Our target is a bacterial DUF2058 domain-containing protein.

Here is its sequence: MGNPFQDQLLKAGLVNKKQANKVKREKHLNRKQKKEDSSVQISSRAREEQAAQAERNRELNRKHAAEKLQREQKAQVKQLIEQNKLDRDDSGDPYHFVVQSKIERIFVSEEMTEQLSRGQLAIVKSGDGYEVVPAKVAQQIMSRDKNSVIAFHGSF

And here is the minibinder we start from: MKIKKKKKKSKLYKKLMEEFMKEMKKLMESFEEEIEEAIEENEGDEEVSEEEIEKLFDEFEEALLNSVFRPFIYKFRKLLRALQ

Every structure, and every verdict on whether binding rises, falls or holds, comes from computation rather than measurement.

## Round 1: E59L+P71D

We begin on the binder's second helix with E59L+P71D. E59 rests against the target's H96, and P71 against its S117 and H153.

Predicted binding is reduced, so we keep the starting design. The mutant has no reliable placement on the target, which leaves us no contacts to read. Either mutation could be responsible.

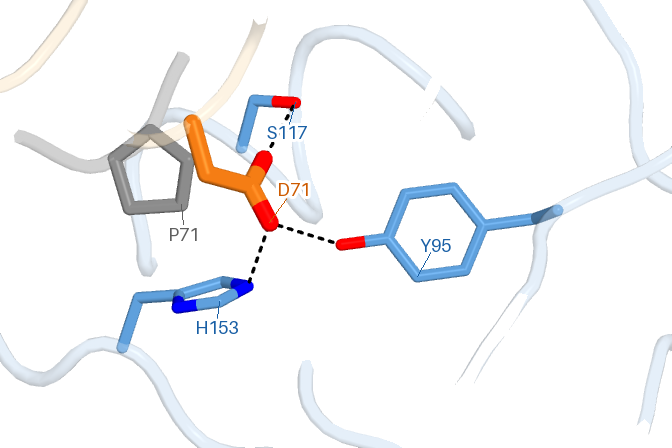
P71D, with the old side chain in gray, the new one in orange, and target residues Y95, S117 and H153 in blue. Throughout, dashed lines are the polar contacts of just the one model drawn; the text goes by what most predictions agree on, which may be fewer bonds.

## Round 2: E34I+A63Y

Next comes E34I+A63Y. E34, on the first helix, touches the target's I103 and hydrogen-bonds to its backbone. A63, on the second, lies against the target's H96.

Again predicted binding is reduced, with no dependable bound structure, and we drop the pair. Tyrosine may be too large for the space alanine occupies, although this round cannot separate the mutations.

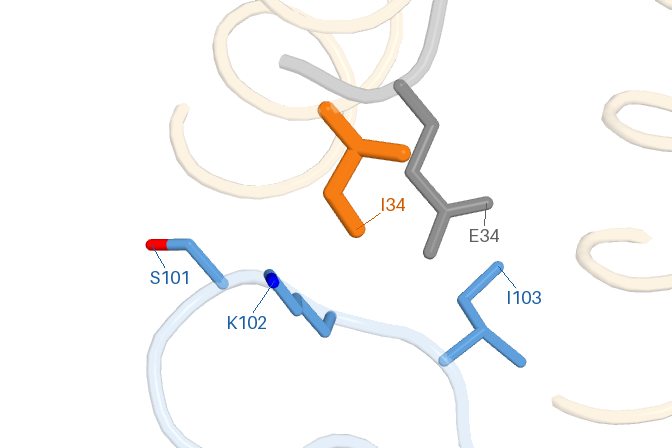
E34I beside target residues S101, K102 and I103.

## Round 3: E59R+P71R

With E59R+P71R, arginines replace both the glutamate beside the target's H96 and the proline beside its S117 and H153.

The starting design stays, because predicted binding is reduced. The complex is too uncertain to interpret, though long, charged side chains might be hard to accommodate at one or both sites.

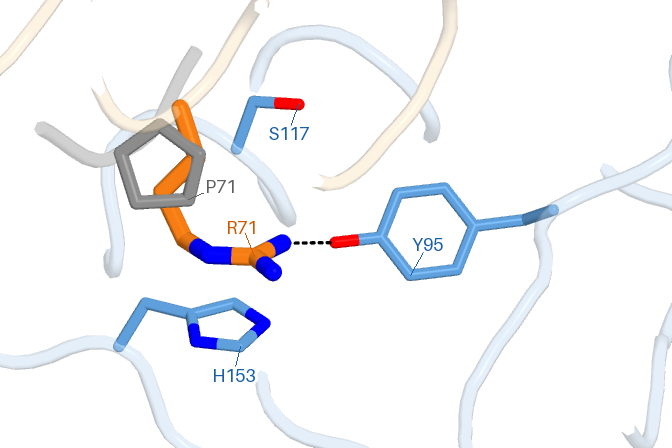
P71R beside target residues Y95, S117 and H153.

## Round 4: P71V

Now take P71V alone, which puts a small, branched hydrophobic residue where proline meets the target's S117 and H153.

Predicted binding is essentially unchanged, and we keep proline. Valine touches the same partners, while elsewhere the binder's L27 loses contact with the target's V98. A compact nonpolar side chain seems sufficient here, even without proline's ring.

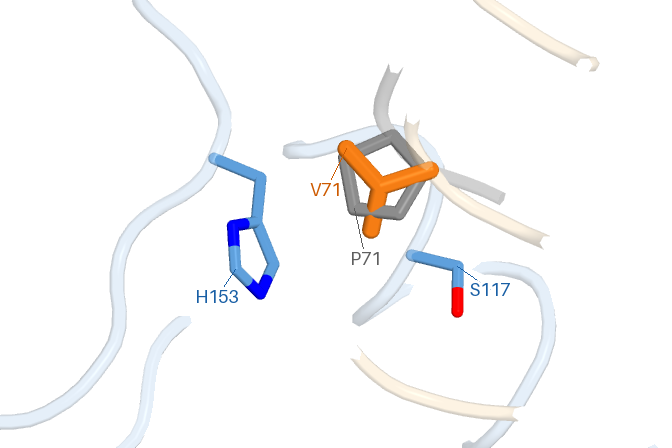
P71V with target residues S117 and H153.

## Round 5: E62F+P71T

In E62F+P71T, phenylalanine replaces a second-helix glutamate that touches and hydrogen-bonds to the target's H96. Threonine replaces the proline by the target's S117 and H153.

This pair reduces predicted binding and is set aside. No trustworthy arrangement of the chains emerges. Phenylalanine's side chain cannot supply glutamate's hydrogen bond, which is one plausible cost, but threonine may contribute too.

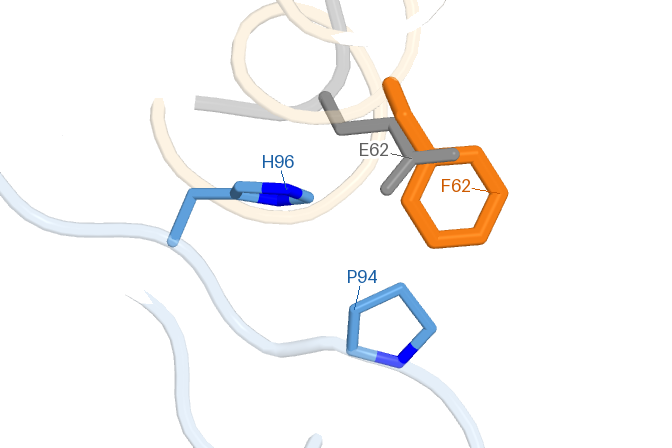
E62F near target residues P94 and H96.

## Round 6: E62S+A63Q

E62S+A63Q shortens one residue and lengthens its neighbor. Both originals touch the target's H96, and E62 also hydrogen-bonds to it.

The result is reduced predicted binding, so we still hold the starting design. Without a credible bound structure we can only speculate: serine may fall short of that histidine, or glutamine may crowd it.

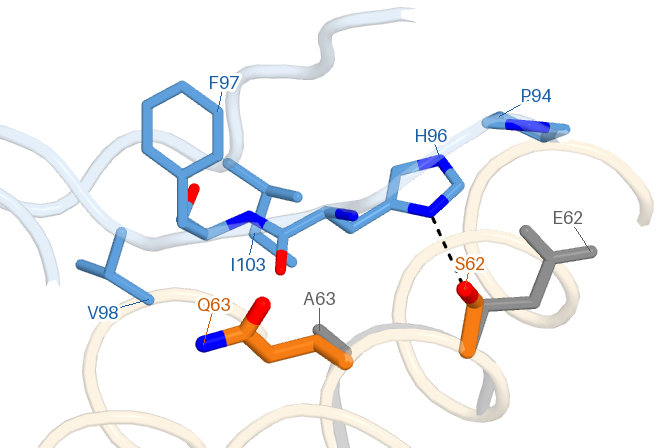
E62S+A63Q with target residues P94, H96, F97, V98 and I103.

## Round 7: S30A+E33N

Let's move to the first helix for S30A+E33N. S30 sits against the target's V98 and S101, while E33 only grazes that same serine.

Predicted binding is greatly improved, and this becomes the best design so far. A30 keeps the old contacts and adds the target's K102, and N33 hydrogen-bonds to the backbone of the target's loop residue S101. Alanine favors helices and probably suits a close fit beside valine, while asparagine's amide is a natural partner for exposed backbone. Since they arrive together, we cannot divide the credit.

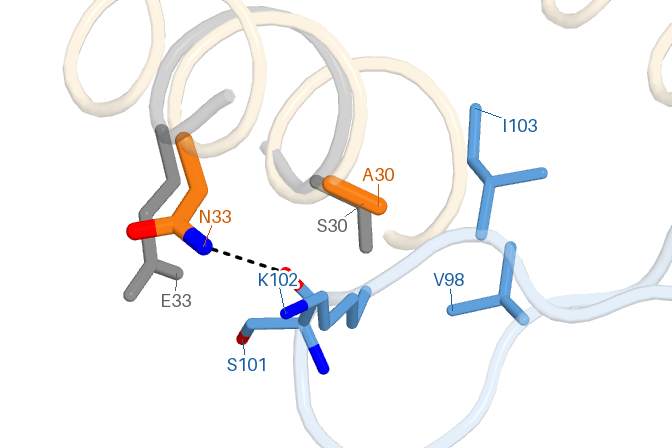
S30A+E33N with target residues V98, S101, K102 and I103.

## Round 8: E34Q

On that new background, E34Q turns an acid into an amide at the residue that touches the target's I103 and bonds to its backbone.

We see about the same predicted binding, so E34 stays. Glutamine still touches the isoleucine but loses the hydrogen bond. Also gone are the binder's E37 salt bridge to target K102 and the binder's K15 contact with target F156. These losses apparently cost little, and the contacts don't tell us why.

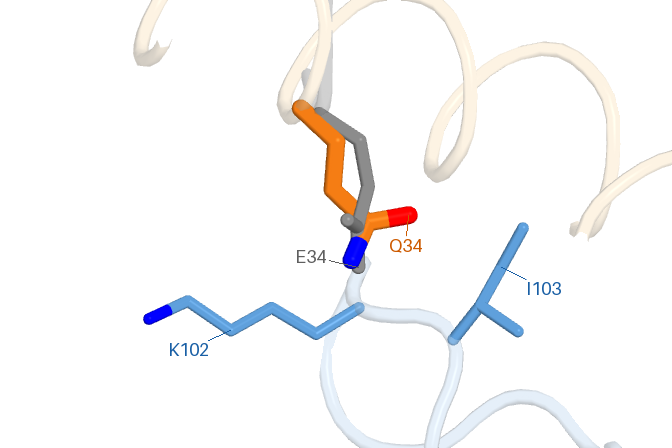
E34Q beside target residues K102 and I103.

## Round 9: E62N

What about E62N? It puts a shorter, neutral amide in place of the glutamate that leans on and hydrogen-bonds to the target's H96.

This improves predicted binding, and we carry it forward. N62 preserves those interactions and adds hydrogen bonds to the backbone of the target's P94 and H96. Asparagine can donate as well as accept hydrogen bonds, which likely lets it pair with this strand in a way glutamate cannot. Here the gain belongs to a single mutation.

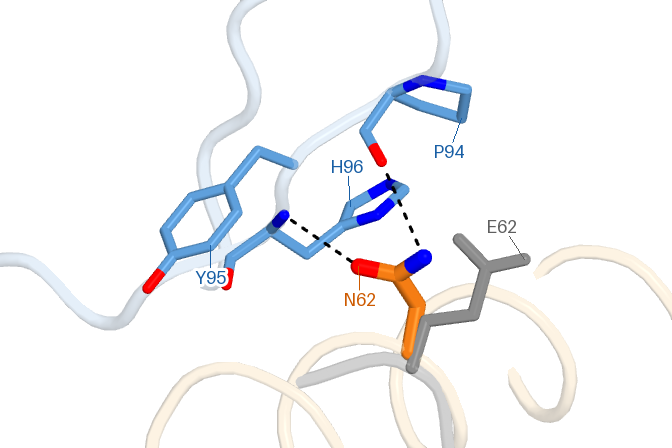
E62N with target residues P94, Y95 and H96.

## Round 10: Y74W

Y74W enlarges the aromatic residue on the second helix that lies against the target's R118.

Predicted binding holds steady, and tyrosine remains. Tryptophan meets the same arginine and finds no new partner, suggesting that the smaller ring already provides the useful surface.

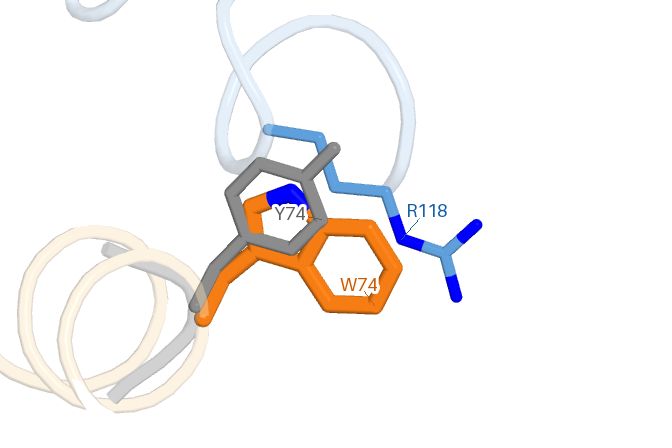
Y74W beside target residue R118.

## Round 11: K26L+E34I

K26L+E34I makes the first helix more hydrophobic. K26 just brushes the target's V98, and E34 contacts the target's I103 and bonds to its backbone.

There is no real change in predicted binding, and neither mutation is kept. L26 remains a glancing contact, and I34 touches the isoleucine without the hydrogen bond. Contacts also shuffle along the second helix: for example, the binder's N66 gains a bond to the target's H96 backbone as the binder's S67 loses one. Tolerance of E34I here points toward A63Y as the trouble in round 2, though the background differs.

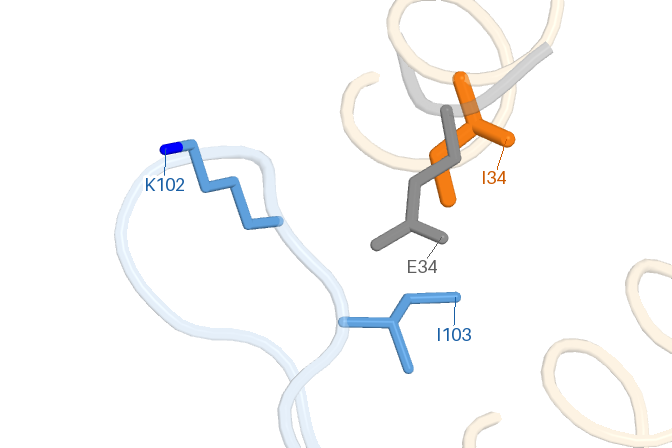
E34I with target residues K102 and I103.

## Round 12: E34D+E59A

E34D+E59A trims a glutamate on each helix. E34 touches and hydrogen-bonds to the target's I103, while E59 rests on the target's H96.

Predicted binding is improved, giving us a new best design so far. D34 keeps the backbone hydrogen bond but no longer presses against the isoleucine, and A59 still touches the histidine. No added contact explains the gain. Shorter side chains may lose less freedom on binding, but we can't say which mutation matters.

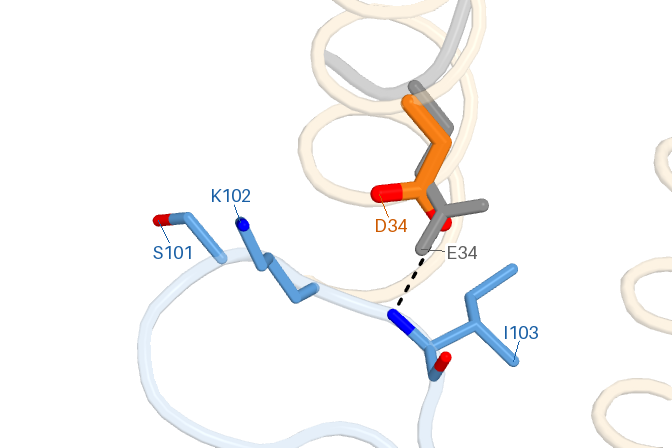
E34D near target residues S101, K102 and I103.

## Round 13: N66K

Now consider N66K on the second helix. N66 lies against the target's Y95, and its own backbone hydrogen-bonds to the target's Y95 and S117.

Predicted binding comes out about level, so we retain asparagine. Lysine preserves those interactions, bonds to the target's P94 backbone and reaches its T113. Perhaps the cost of ordering a long, flexible side chain offsets these additions.

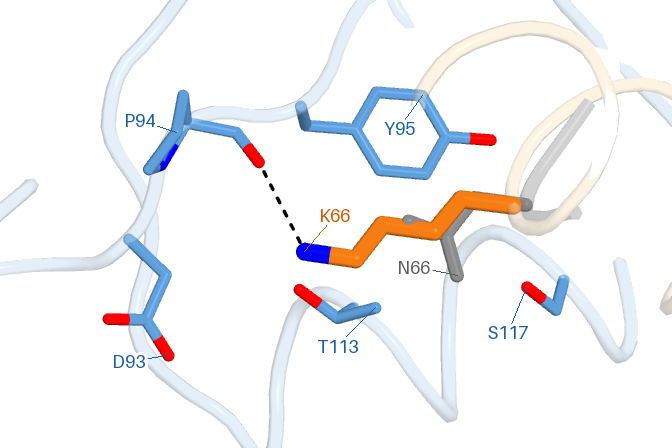
N66K with target residues D93, P94, Y95, T113 and S117.

## Round 14: R81K

R81K exchanges positive residues near the end of the second helix, where arginine has no lasting contact with the target.

The swap leaves predicted binding effectively unchanged and is not adopted. Lysine finds no steady partner either, as we might expect away from the interface.

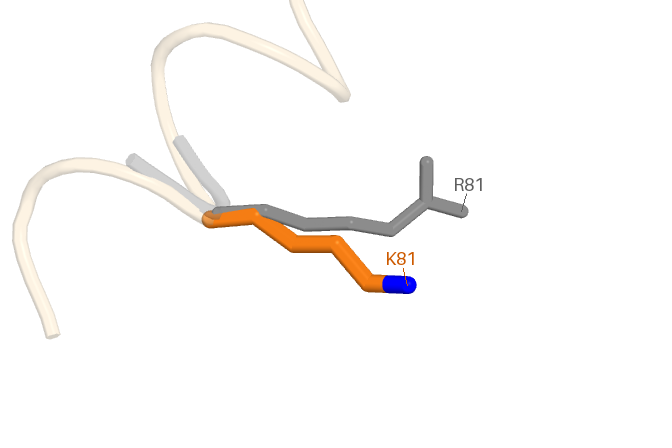
R81K, with no target residue near enough to draw.

## Round 15: R77K

One helical turn earlier, R77K replaces another arginine without a consistent target partner.

Predicted binding is much the same, and R77 stays. Lysine also fails to engage the target. Nearby, the binder's R70 gains contact with target S117 and its K75 stops resting on target H153, apparently to little net effect.

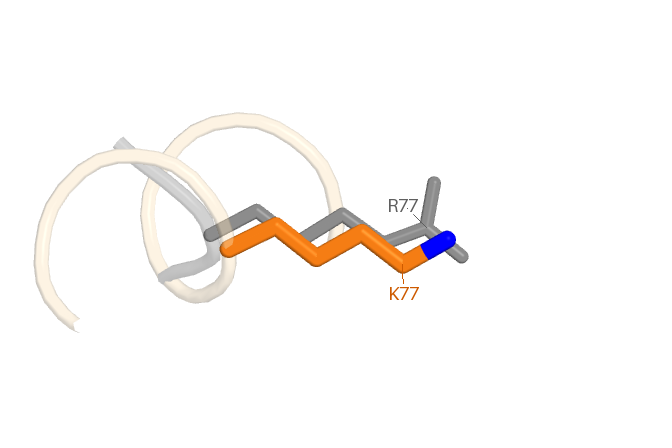
R77K, with no target residue within drawing range.

## Round 16: D58E

D58E lengthens a second-helix acid that makes no persistent contact with the target.

We find predicted binding practically unchanged and keep aspartate. Glutamate has the same charge, and its extra reach seems to bring no partner within range.

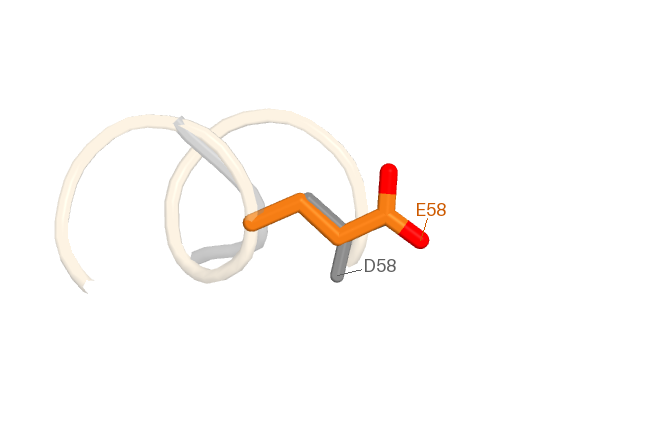
D58E, with no target residue close enough to show.

## Round 17: N66T

With N66T, we return to the asparagine that touches the target's Y95 and bonds through its backbone to the target's Y95 and S117.

This time predicted binding is reduced, so N66 remains. Threonine keeps the tyrosine contact and the bond to serine, but loses the backbone bond to tyrosine. The binder's N62 also loses its bond to the target's P94. Unlike asparagine and lysine, threonine branches right next to the backbone, which may disturb how the helix sits against the strand.

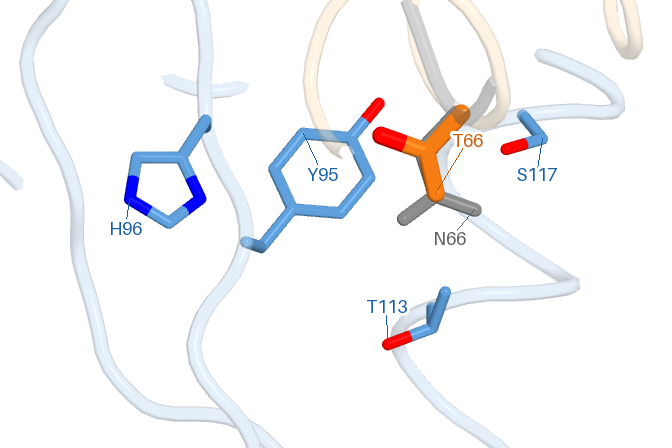
N66T with target residues Y95, H96, T113 and S117.

## Round 18: A30V+A63L

A30V+A63L adds hydrophobic bulk on both helices. A30 contacts the target's V98, S101 and K102, and A63 contacts its H96.

Predicted binding is sharply reduced, and both alanines stay. L63 actually touches more of the target, spanning H96, F97, V98 and I103, while V30 now meets target S101 and I103. But the binder's L27 loses target V98 and I103, and its N33 loses the bond to target S101. One or both larger residues probably wedge the first helix out of position.

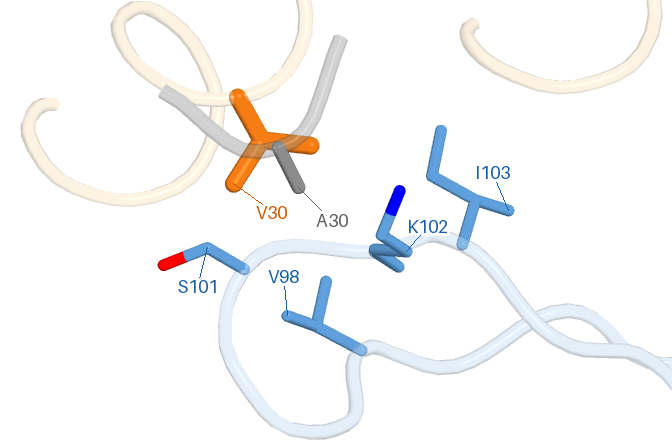
A30V with target residues V98, S101, K102 and I103.

## Round 19: E37D+K75R

E37D+K75R alters a charged residue on each helix. E37 forms a salt bridge with the target's K102. K75 lies along the target's H153 and F156 and bonds to that histidine's backbone.

Predicted binding is about unchanged, so the pair is not carried forward. Both replacements reproduce the old interactions, and the binder's D34 gains a salt bridge to target K102. Charge pairs exposed to water often add little, which may be the case here.

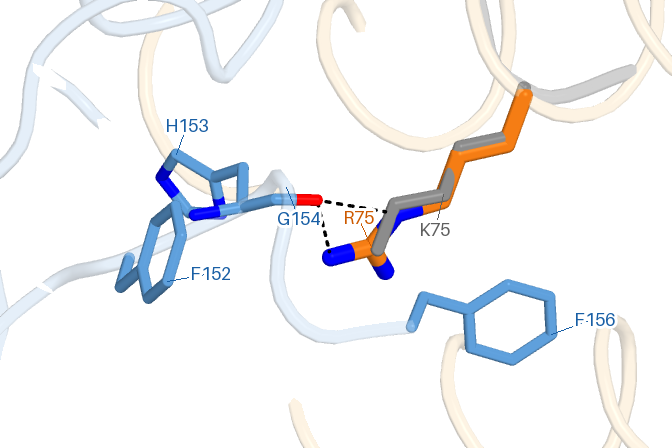
K75R with target residues F152, H153, G154 and F156.

## The final design and what the target wants

The best design overall comes from round 12 and carries S30A+E33N+E34D+E59A+E62N. Its predicted binding is greatly improved over the start, and its interface is modelled with confidence.

Here is its sequence: MKIKKKKKKSKLYKKLMEEFMKEMKKLMEAFENDIEEAIEENEGDEEVSEEEIEKLFDAFENALLNSVFRPFIYKFRKLLRALQ

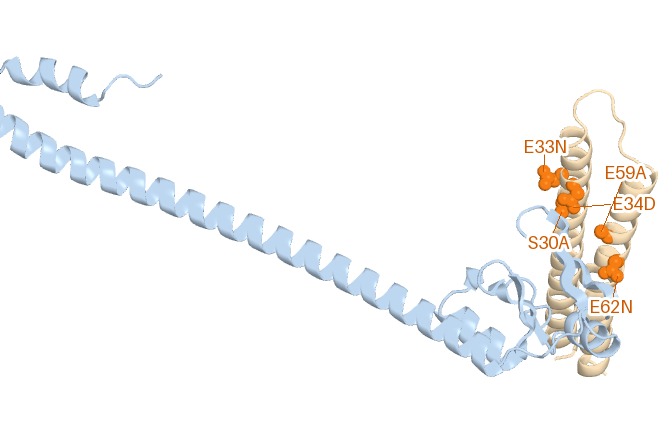
The whole final complex, with the target in pale blue, the binder in pale orange, and side chains that differ from the start as orange spheres.

So what do the predictions favor? First, short polar side chains that hydrogen-bond to the target's backbone. The clearest case is the binder's N62, facing target P94 and H96. The binder's N33 and D34 reach target S101 and I103 in a similar way, although each arrived with another mutation, and position 34 also tolerates glutamine and isoleucine.

Second, they favor small residues where the chains come close: alanine at binder positions 30, 59 and 63, with the binder's hydrophobic L27 against target V98 and I103. Binder position 66, beside target Y95, accepts asparagine or lysine.

The remaining contacts look more forgiving. On the binder, proline or valine serves at 71, an aromatic ring at 74, an acid at 37 and a long positive residue at 75. Conservative swaps at 58, 77 and 81 bring no predicted gain.

Finally, the predictions argue against threonine at binder position 66 and against enlarging 30 and 63 together. More tentatively, since these came only in pairs, they disfavor charge at 71, leucine or arginine at 59, phenylalanine or serine at 62, and any bulky residue at 63.